The binder covers a patch of the human BRD9 (bromodomain-containing protein 9) bromodomain where a loop presents proline, histidine, glycine and phenylalanine residues, flanked by helices carrying both charged and nonpolar side chains.

Target sequence: NESTPIQQLLEHFLRQLQRKDPHGFFAFPVTDAIAPGYSMIIKHPMDFGTMKDKIVANEYKSVTEFKADFKLMCDNAMTYNRPDTVYYKLAKKILHAGFKMMSKQ

Starting antibody Fv: VH: QITLKESGPTLVKPTQTLTLTCSFSGFSLSTGDVLAGWIRQPPGKALEWLALILDEYIKLHTTSLKTRLTISKDTSKNQVVLTMTNMDPVDTATYYCARSYLDDDESRSGYDIWGQGTTVTVSS VL: ELVLTQPPSVSAAPGQKVTISCSGSSSIFGYAFVSWYQQLPGTAPKLLIYDNDQRLSGIPDRFSGSKSGTSATLGITGLQTGDEADYYCGTINFGLRIGVFGGGTELTVL

Predicted starting complex, target first:
Amino acid sequence: NESTPIQQLLEHFLRQLQRKDPHGFFAFPVTDAIAPGYSMIIKHPMDFGTMKDKIVANEYKSVTEFKADFKLMCDNAMTYNRPDTVYYKLAKKILHAGFKMMSKQ
Amino acid sequence: QITLKESGPTLVKPTQTLTLTCSFSGFSLSTGDVLAGWIRQPPGKALEWLALILDEYIKLHTTSLKTRLTISKDTSKNQVVLTMTNMDPVDTATYYCARSYLDDDESRSGYDIWGQGTTVTVSS
Amino acid sequence: ELVLTQPPSVSAAPGQKVTISCSGSSSIFGYAFVSWYQQLPGTAPKLLIYDNDQRLSGIPDRFSGSKSGTSATLGITGLQTGDEADYYCGTINFGLRIGVFGGGTELTVL
Repeated sequence: NESTPIQQLLEHFLRQLQRKDPHGFFAFPVTDAIAPGYSMIIKHPMDFGTMKDKIVANEYKSVTEFKADFKLMCDNAMTYNRPDTVYYKLAKKILHAGFKMMSKQ
Repeated sequence: QITLKESGPTLVKPTQTLTLTCSFSGFSLSTGDVLAGWIRQPPGKALEWLALILDEYIKLHTTSLKTRLTISKDTSKNQVVLTMTNMDPVDTATYYCARSYLDDDESRSGYDIWGQGTTVTVSS
Repeated sequence: ELVLTQPPSVSAAPGQKVTISCSGSSSIFGYAFVSWYQQLPGTAPKLLIYDNDQRLSGIPDRFSGSKSGTSATLGITGLQTGDEADYYCGTINFGLRIGVFGGGTELTVL
């Protein structure tokens, strides 16, 4: 019934990370309907919603695994999108700020 | 100072197509990123969100009116345009355009700048 | 599909505190940020609170916001007659494909 200490920490991290994306650009999985050719370019998709589901399911065995998913999400956005797009710029910004925030703990 | 102003017809007949224009002043749509939206309010009733646009690929429309709404940006004219087909007397409302702040360093949810609104009456 | 439910009206005397609730019909609201708007009679809405609990610059600190799960609250302390208005909650989220306002709450200051 109660969440574990790692789940509590990761939920805290996720809340702080999502505050950096208030319009929810990374809140839900990207589909080919939204982004043409996405699945041909990005082999391992990731998003905040999926990360939340994995926390709830207790799938993360370490903070390192959580950080890897966060980086994957941002790297995917910077791979698929051109540098002058909102998705690319936001991903770059939140990747740096997010790791900085998580390193303080 | 950024301002938004709605323009378009104030009287439309049933079945006609409404085209509303939101003109931006103090901000360039060609060089800056902004989320722009349209919201309406029938007389004495609640706000109803209609549509939101970032660019030609990233748009959102209220589900109930999706087939009737088109939203676009015309960066050469610094305008956002809403088109709504098959107008009906129940669509009589004040129509607002609004923007949500989006910046490389800072983004904030919600509509921080609104136009004054334009009242559209749909009557035969 | 997400519906935001607000009480139709609330009232309190000058100087008192009032809260206005905003309840989401779906668990997806737990992943979205809420914003709050004041609409004075005959005017366009004005943003008060963004990102659940962040006060827009120039808004008095007697206005506050919070959100937990699928429920959000606007708090107003030290009520003034000038606070008499309609108040709306709303949310935008592209990844969840959400754009919606609550039904509005009429605040009367008695």

All structures and binding outcomes here are computational predictions, not measurements. Numbering is sequential along each chain. Binder residues are marked VH or VL, and unmarked residues are the target's. Each step is compared with the working design, the best variant so far.

## Step 1

What follows from changing VH Leu35 to Glu, VL Tyr31 to Arg and VL Phe33 to Leu?

Predicted affinity is far lower, and the changes are dropped. Originally, VH Leu35 rests against His23, VL Tyr31 against Gly49 and Lys52, and VL Phe33 against Gln18, Arg19 and Pro22. The variant cannot be placed reliably, so burying a charge or losing aromatic surface are only possible causes.

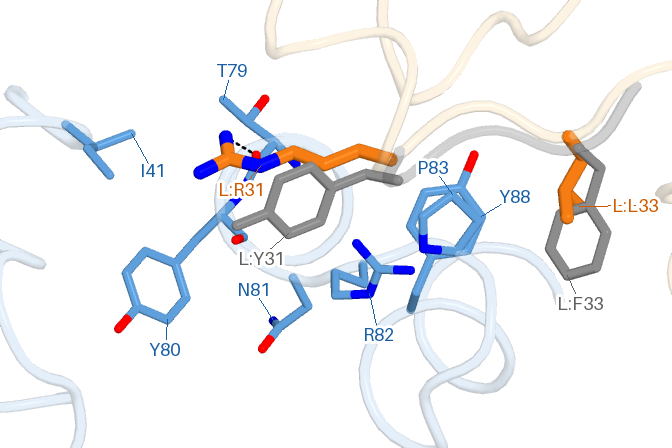
VL Tyr31 to Arg and VL Phe33 to Leu near Tyr80, Asn81 and Arg82, with the old binder overlaid on the new pose (old side chains gray, new orange, target blue). Throughout, dashed lines are the polar contacts of just the one model drawn; the discussion ignores those that don't recur across predictions.

## Step 2

Does shortening VH Ile58 to Val matter?

Predicted binding is about the same, so isoleucine stays. Both side chains contact Tyr87, suggesting that the extra methyl group adds little.

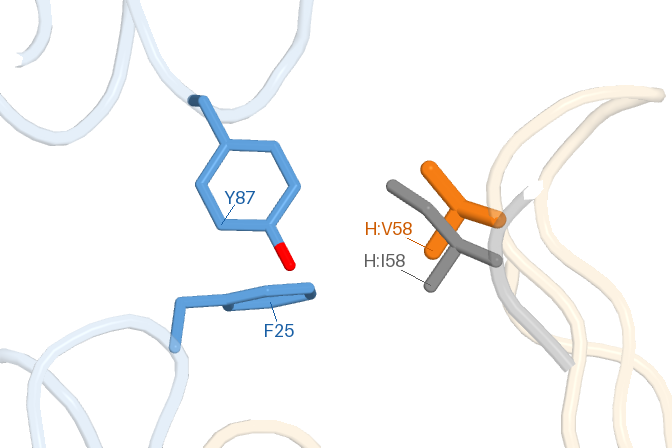
VH Ile58 to Val, beside Phe25 and Tyr87.

## Step 3

How do VH Leu102 to Val, VL Ile28 to Lys and VL Tyr31 to Leu fare?

They are predicted to strengthen binding greatly and enter the working design. VH Val102 keeps His23 and Phe25 but gives up Val86. VL Lys28 lies against Phe28, where isoleucine had no steady partner, and VL Leu31 trades the tyrosine's Gly49 and Lys52 contacts for the same ring. Covering Phe28 with leucine and lysine's hydrocarbon stem plausibly helps, though no change is isolated.

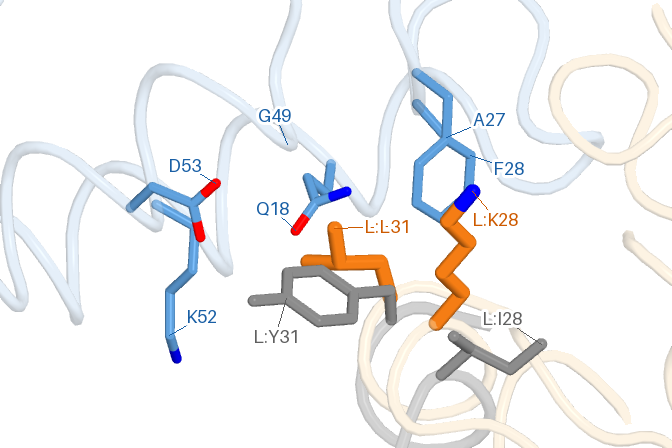
VL Tyr31 to Leu and VL Ile28 to Lys, with Phe28, Gly49 and Lys52.

## Step 4

What about VH Leu54 to Phe with VL Asp53 to Gln?

The calculation strongly disfavors the pair, which is discarded. VH Leu54 had contacted Phe25 and Val86, while VL Asp53 formed a salt bridge with Arg19. Crowding or the lost charge could be responsible, but the new pose is too uncertain to tell.

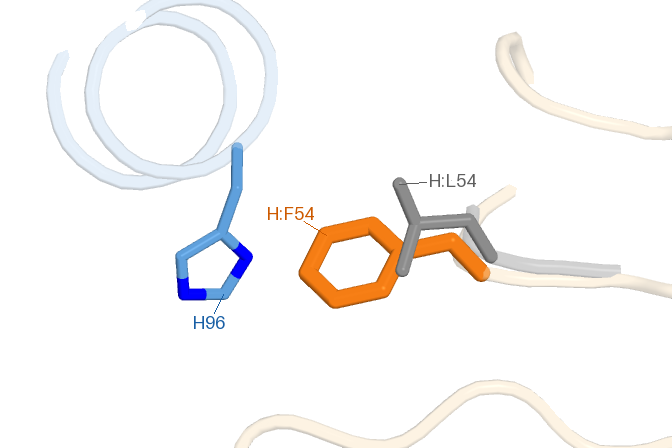
VH Leu54 to Phe near His96, with the old binder overlaid on the new pose.

## Step 5

What does VL Ala32 to Leu do?

It is predicted to improve binding and is carried forward. Alanine made no steady contact, whereas leucine reaches Phe28, and VL Asn93 now meets that ring too. The longer nonpolar side chain probably helps enclose it.

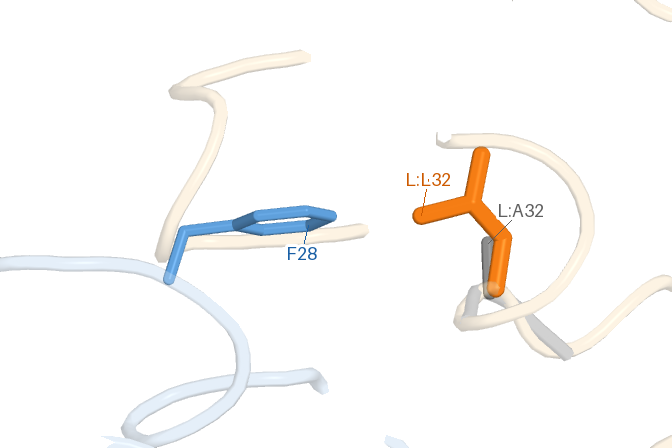
VL Ala32 to Leu, beside Phe28.

## Step 6

What comes of trimming VH Ile58 to Ala and VH Asp103 to Gly?

Predicted affinity hardly moves, and neither is kept. VH Ala58 loses Tyr87 and only grazes Val86. VH Gly103 brushes Lys93, where aspartate had no steady contact. The Tyr87 contact appears dispensable, unless the changes offset each other.

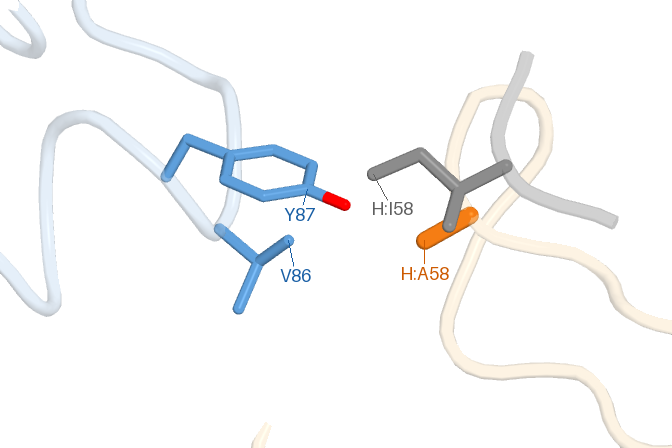
VH Ile58 to Ala, with Val86 and Tyr87.

## Step 7

And if VH Asp103 to Gly accompanies VL Gln54 to Glu?

The calculation has no clear preference, so the working design stands. VH Gly103 again skims Lys93. VL Glu54 turns a marginal contact with Arg19 into a salt bridge, perhaps adding little because VL Asp53 already pairs with that arginine.

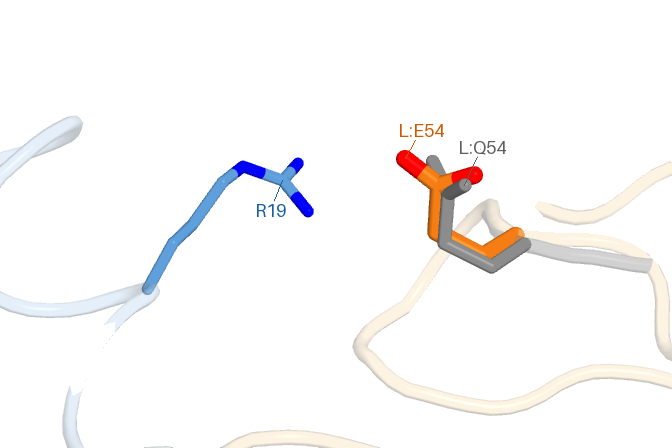
VL Gln54 to Glu, beside Arg19.

## Step 8

How does VL Gln54 to Glu fare with VH Tyr57 to Asn?

This is a comparable predicted binder and is set aside. Neither residue at VH position 57 holds a steady contact. The VL Glu54 bridge to Arg19 recurs and VH Asp103 gains one to Lys93, but surface ion pairs often barely repay the cost of shedding water.

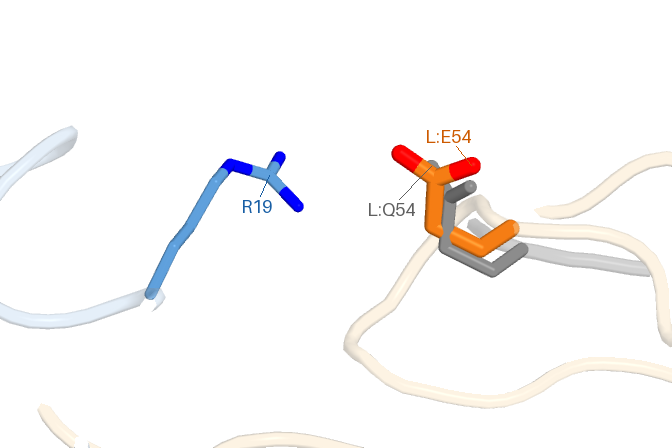
VL Gln54 to Glu, shown with Arg19.

## Step 9

What is the effect of VH Leu35 to Ile, VH Ser109 to Ala and VL Leu31 to Phe?

Predicted binding stays roughly level, and none is adopted. VH Ile35 meets His23 more fully, VH Ala109 retains Pro22, and VL Phe31 adds Gly49 to the Phe28 and Lys52 contacts. However, VL Leu32 and VL Asn93 leave Phe28, so gains and losses may cancel.

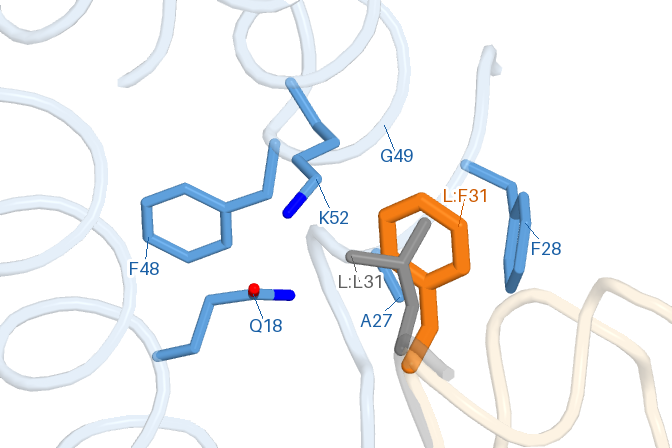
VL Leu31 to Phe, with Phe28, Gly49 and Lys52.

## Step 10

Where do VH Ser109 to Ala, VH Tyr111 to Phe and VL Ile92 to Tyr lead?

They are predicted to weaken binding sharply and are dropped. VH Ala109 still touches Pro22, and VH position 111 remains without a steady contact. VL Tyr92 keeps isoleucine's contact with His23 and adds a hydrogen bond, but His23 loses its bonds to VH Ser100 and the VH Arg108 backbone. The bulky tyrosine may disrupt this network, although it is not tested alone.

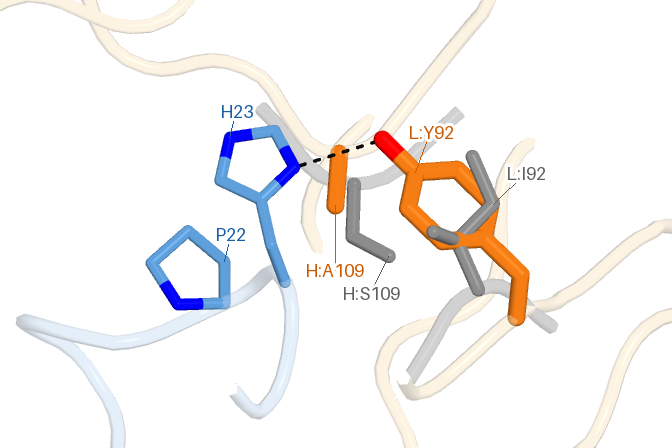
VL Ile92 to Tyr and VH Ser109 to Ala, with Pro22 and His23.

## Step 11

Does VH Ser109 to Gly make a difference?

Predicted affinity is essentially unchanged, and serine stays. Serine's contact with Pro22 gives way to glancing ones with Pro22 and His23. Some Phe28 contacts lapse while salt bridges to Lys20 and Lys93 appear, possibly compensating.

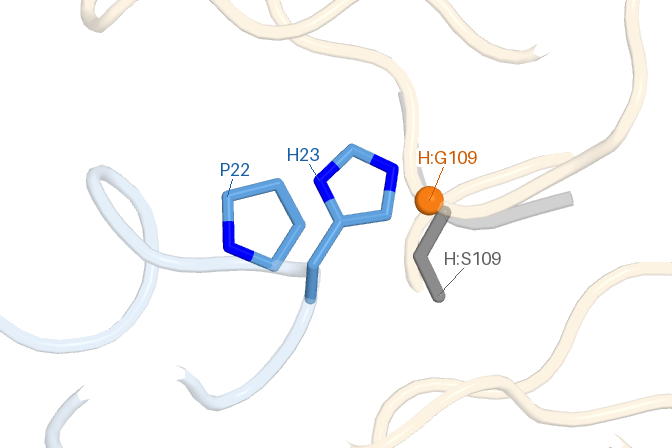
VH Ser109 to Gly, beside Pro22 and His23.

## Step 12

What happens with VL Gly30 to Arg and VL Asn93 to Ser?

The pair is slightly disfavored by the calculation and is not kept. VL Arg30 forms a salt bridge with the target's Asp53, where glycine had no steady partner. VL Ser93 only skirts His23, Gly24 and Phe28, whereas asparagine sat against Phe28. That loosening, plus a lost VH Arg108 backbone bond to His23, may outweigh the bridge.

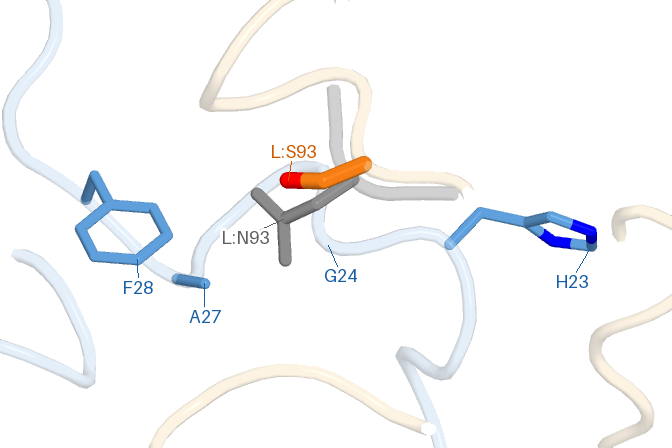
VL Asn93 to Ser, with His23, Gly24 and Phe28.

## Step 13

How does the design respond to VH Ser107 to Met and VL Asn93 to His?

It becomes a far poorer predicted binder, so both are discarded. VH Met107 extends beyond Pro22 to His23 and Leu90, while VL His93 contacts Gly24 instead of Phe28. VL Lys28 and VL Leu31 also lose Phe28, suggesting that the added bulk shifts VL away from the ring.

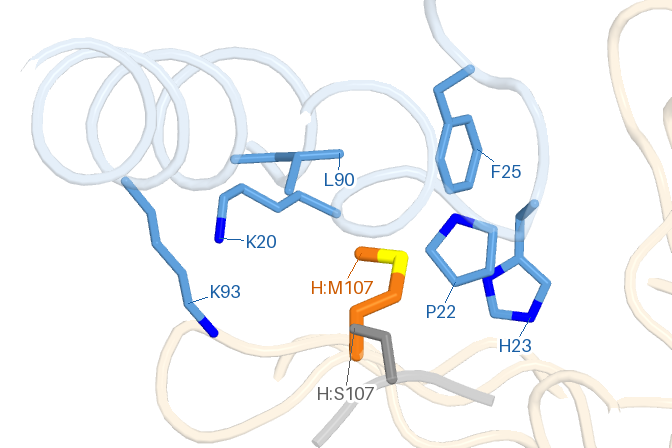
VH Ser107 to Met, with Pro22, His23 and Leu90.

## Step 14

What results from pairing VH Ile58 to Val with VH Asp103 to Gly?

Predicted affinity is higher, and both join the working design. VH Val58 exchanges firm contact with Tyr87 for light touches on Phe25, Val86 and Tyr87, and VH Gly103 brushes Lys93. These contacts do not explain the gain. Each change appeared earlier in variants with no net effect, so the benefit may depend on context.

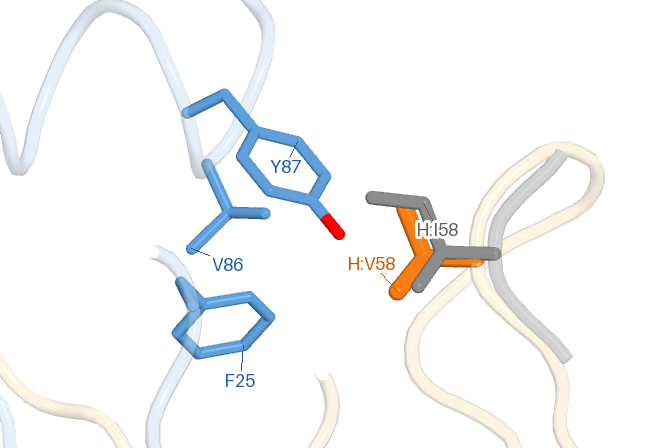
VH Ile58 to Val, with Phe25, Val86 and Tyr87.

## Step 15

What do VH Val102 to Thr, VL Asp51 to Val and VL Asn93 to Tyr do together?

They are predicted to impair binding severely and are dropped. VH Thr102 holds His23 more loosely than valine did. VL Val51 contacts Arg19 and Pro22 but lacks the earlier backbone hydrogen bond to Arg19. VL Tyr93 leaves Phe28 for Pro22, His23, Gly24 and Ala27, and VL positions 28, 31 and 32 all lose Phe28. Uncovering that ring is a likely contributor.

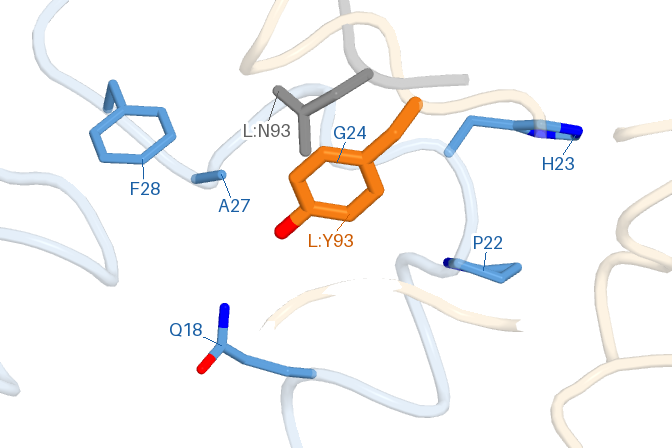
VL Asn93 to Tyr, with Pro22, His23, Gly24, Ala27 and Phe28.

## What the predictions favor

The best design comes from step 14 and is a far better predicted binder than the start. It carries VH Val58, VH Val102, VH Gly103, VL Lys28, VL Leu31 and VL Leu32.

Final sequence: VH: QITLKESGPTLVKPTQTLTLTCSFSGFSLSTGDVLAGWIRQPPGKALEWLALILDEYVKLHTTSLKTRLTISKDTSKNQVVLTMTNMDPVDTATYYCARSYVGDDESRSGYDIWGQGTTVTVSS VL: ELVLTQPPSVSAAPGQKVTISCSGSSSKFGLLFVSWYQQLPGTAPKLLIYDNDQRLSGIPDRFSGSKSGTSATLGITGLQTGDEADYYCGTINFGLRIGVFGGGTELTVL

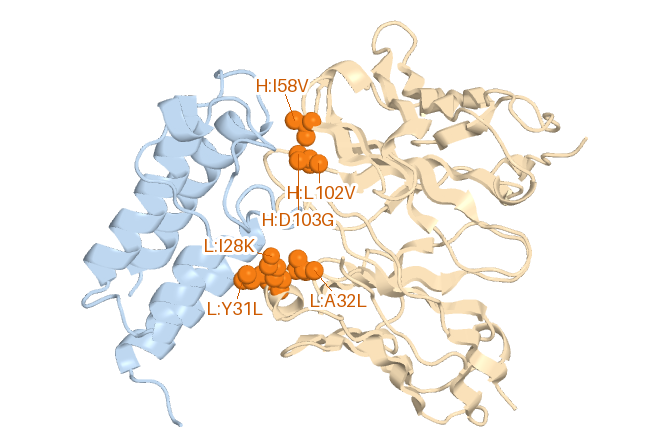
The whole final complex, with the target pale blue, the binder pale orange and side chains that differ from the start as orange spheres.

The predictions favor surrounding Phe28 with aliphatic side chains: VL Lys28 and leucines at VL positions 31, 32 and 96, joined by the compact, polar VL Asn93. His23 suits modest nonpolar neighbors (VH Leu35, VH Val102 and VL Ile92) plus hydrogen bonds from VH Ser100 and the VH Arg108 backbone. VL Phe94 and VL Gly95 pair backbone to backbone with His23 and Gly24. Around this core, the aromatic VL Phe33 covers Gln18, Arg19 and Pro22, the acidic VL Asp53 pairs with Arg19, and VH Leu54 meets Val86.

The calculations argue against bulkier residues at VL positions 92 and 93 or VH positions 54 and 107, and against charge at VH position 35, though each warning comes from combined changes. Smaller residues are tolerated at VH positions 58, 103 and 109. Extra peripheral salt bridges bring no clear predicted gain, so the priority is to keep Phe28 covered and the hydrogen bonds to His23 intact.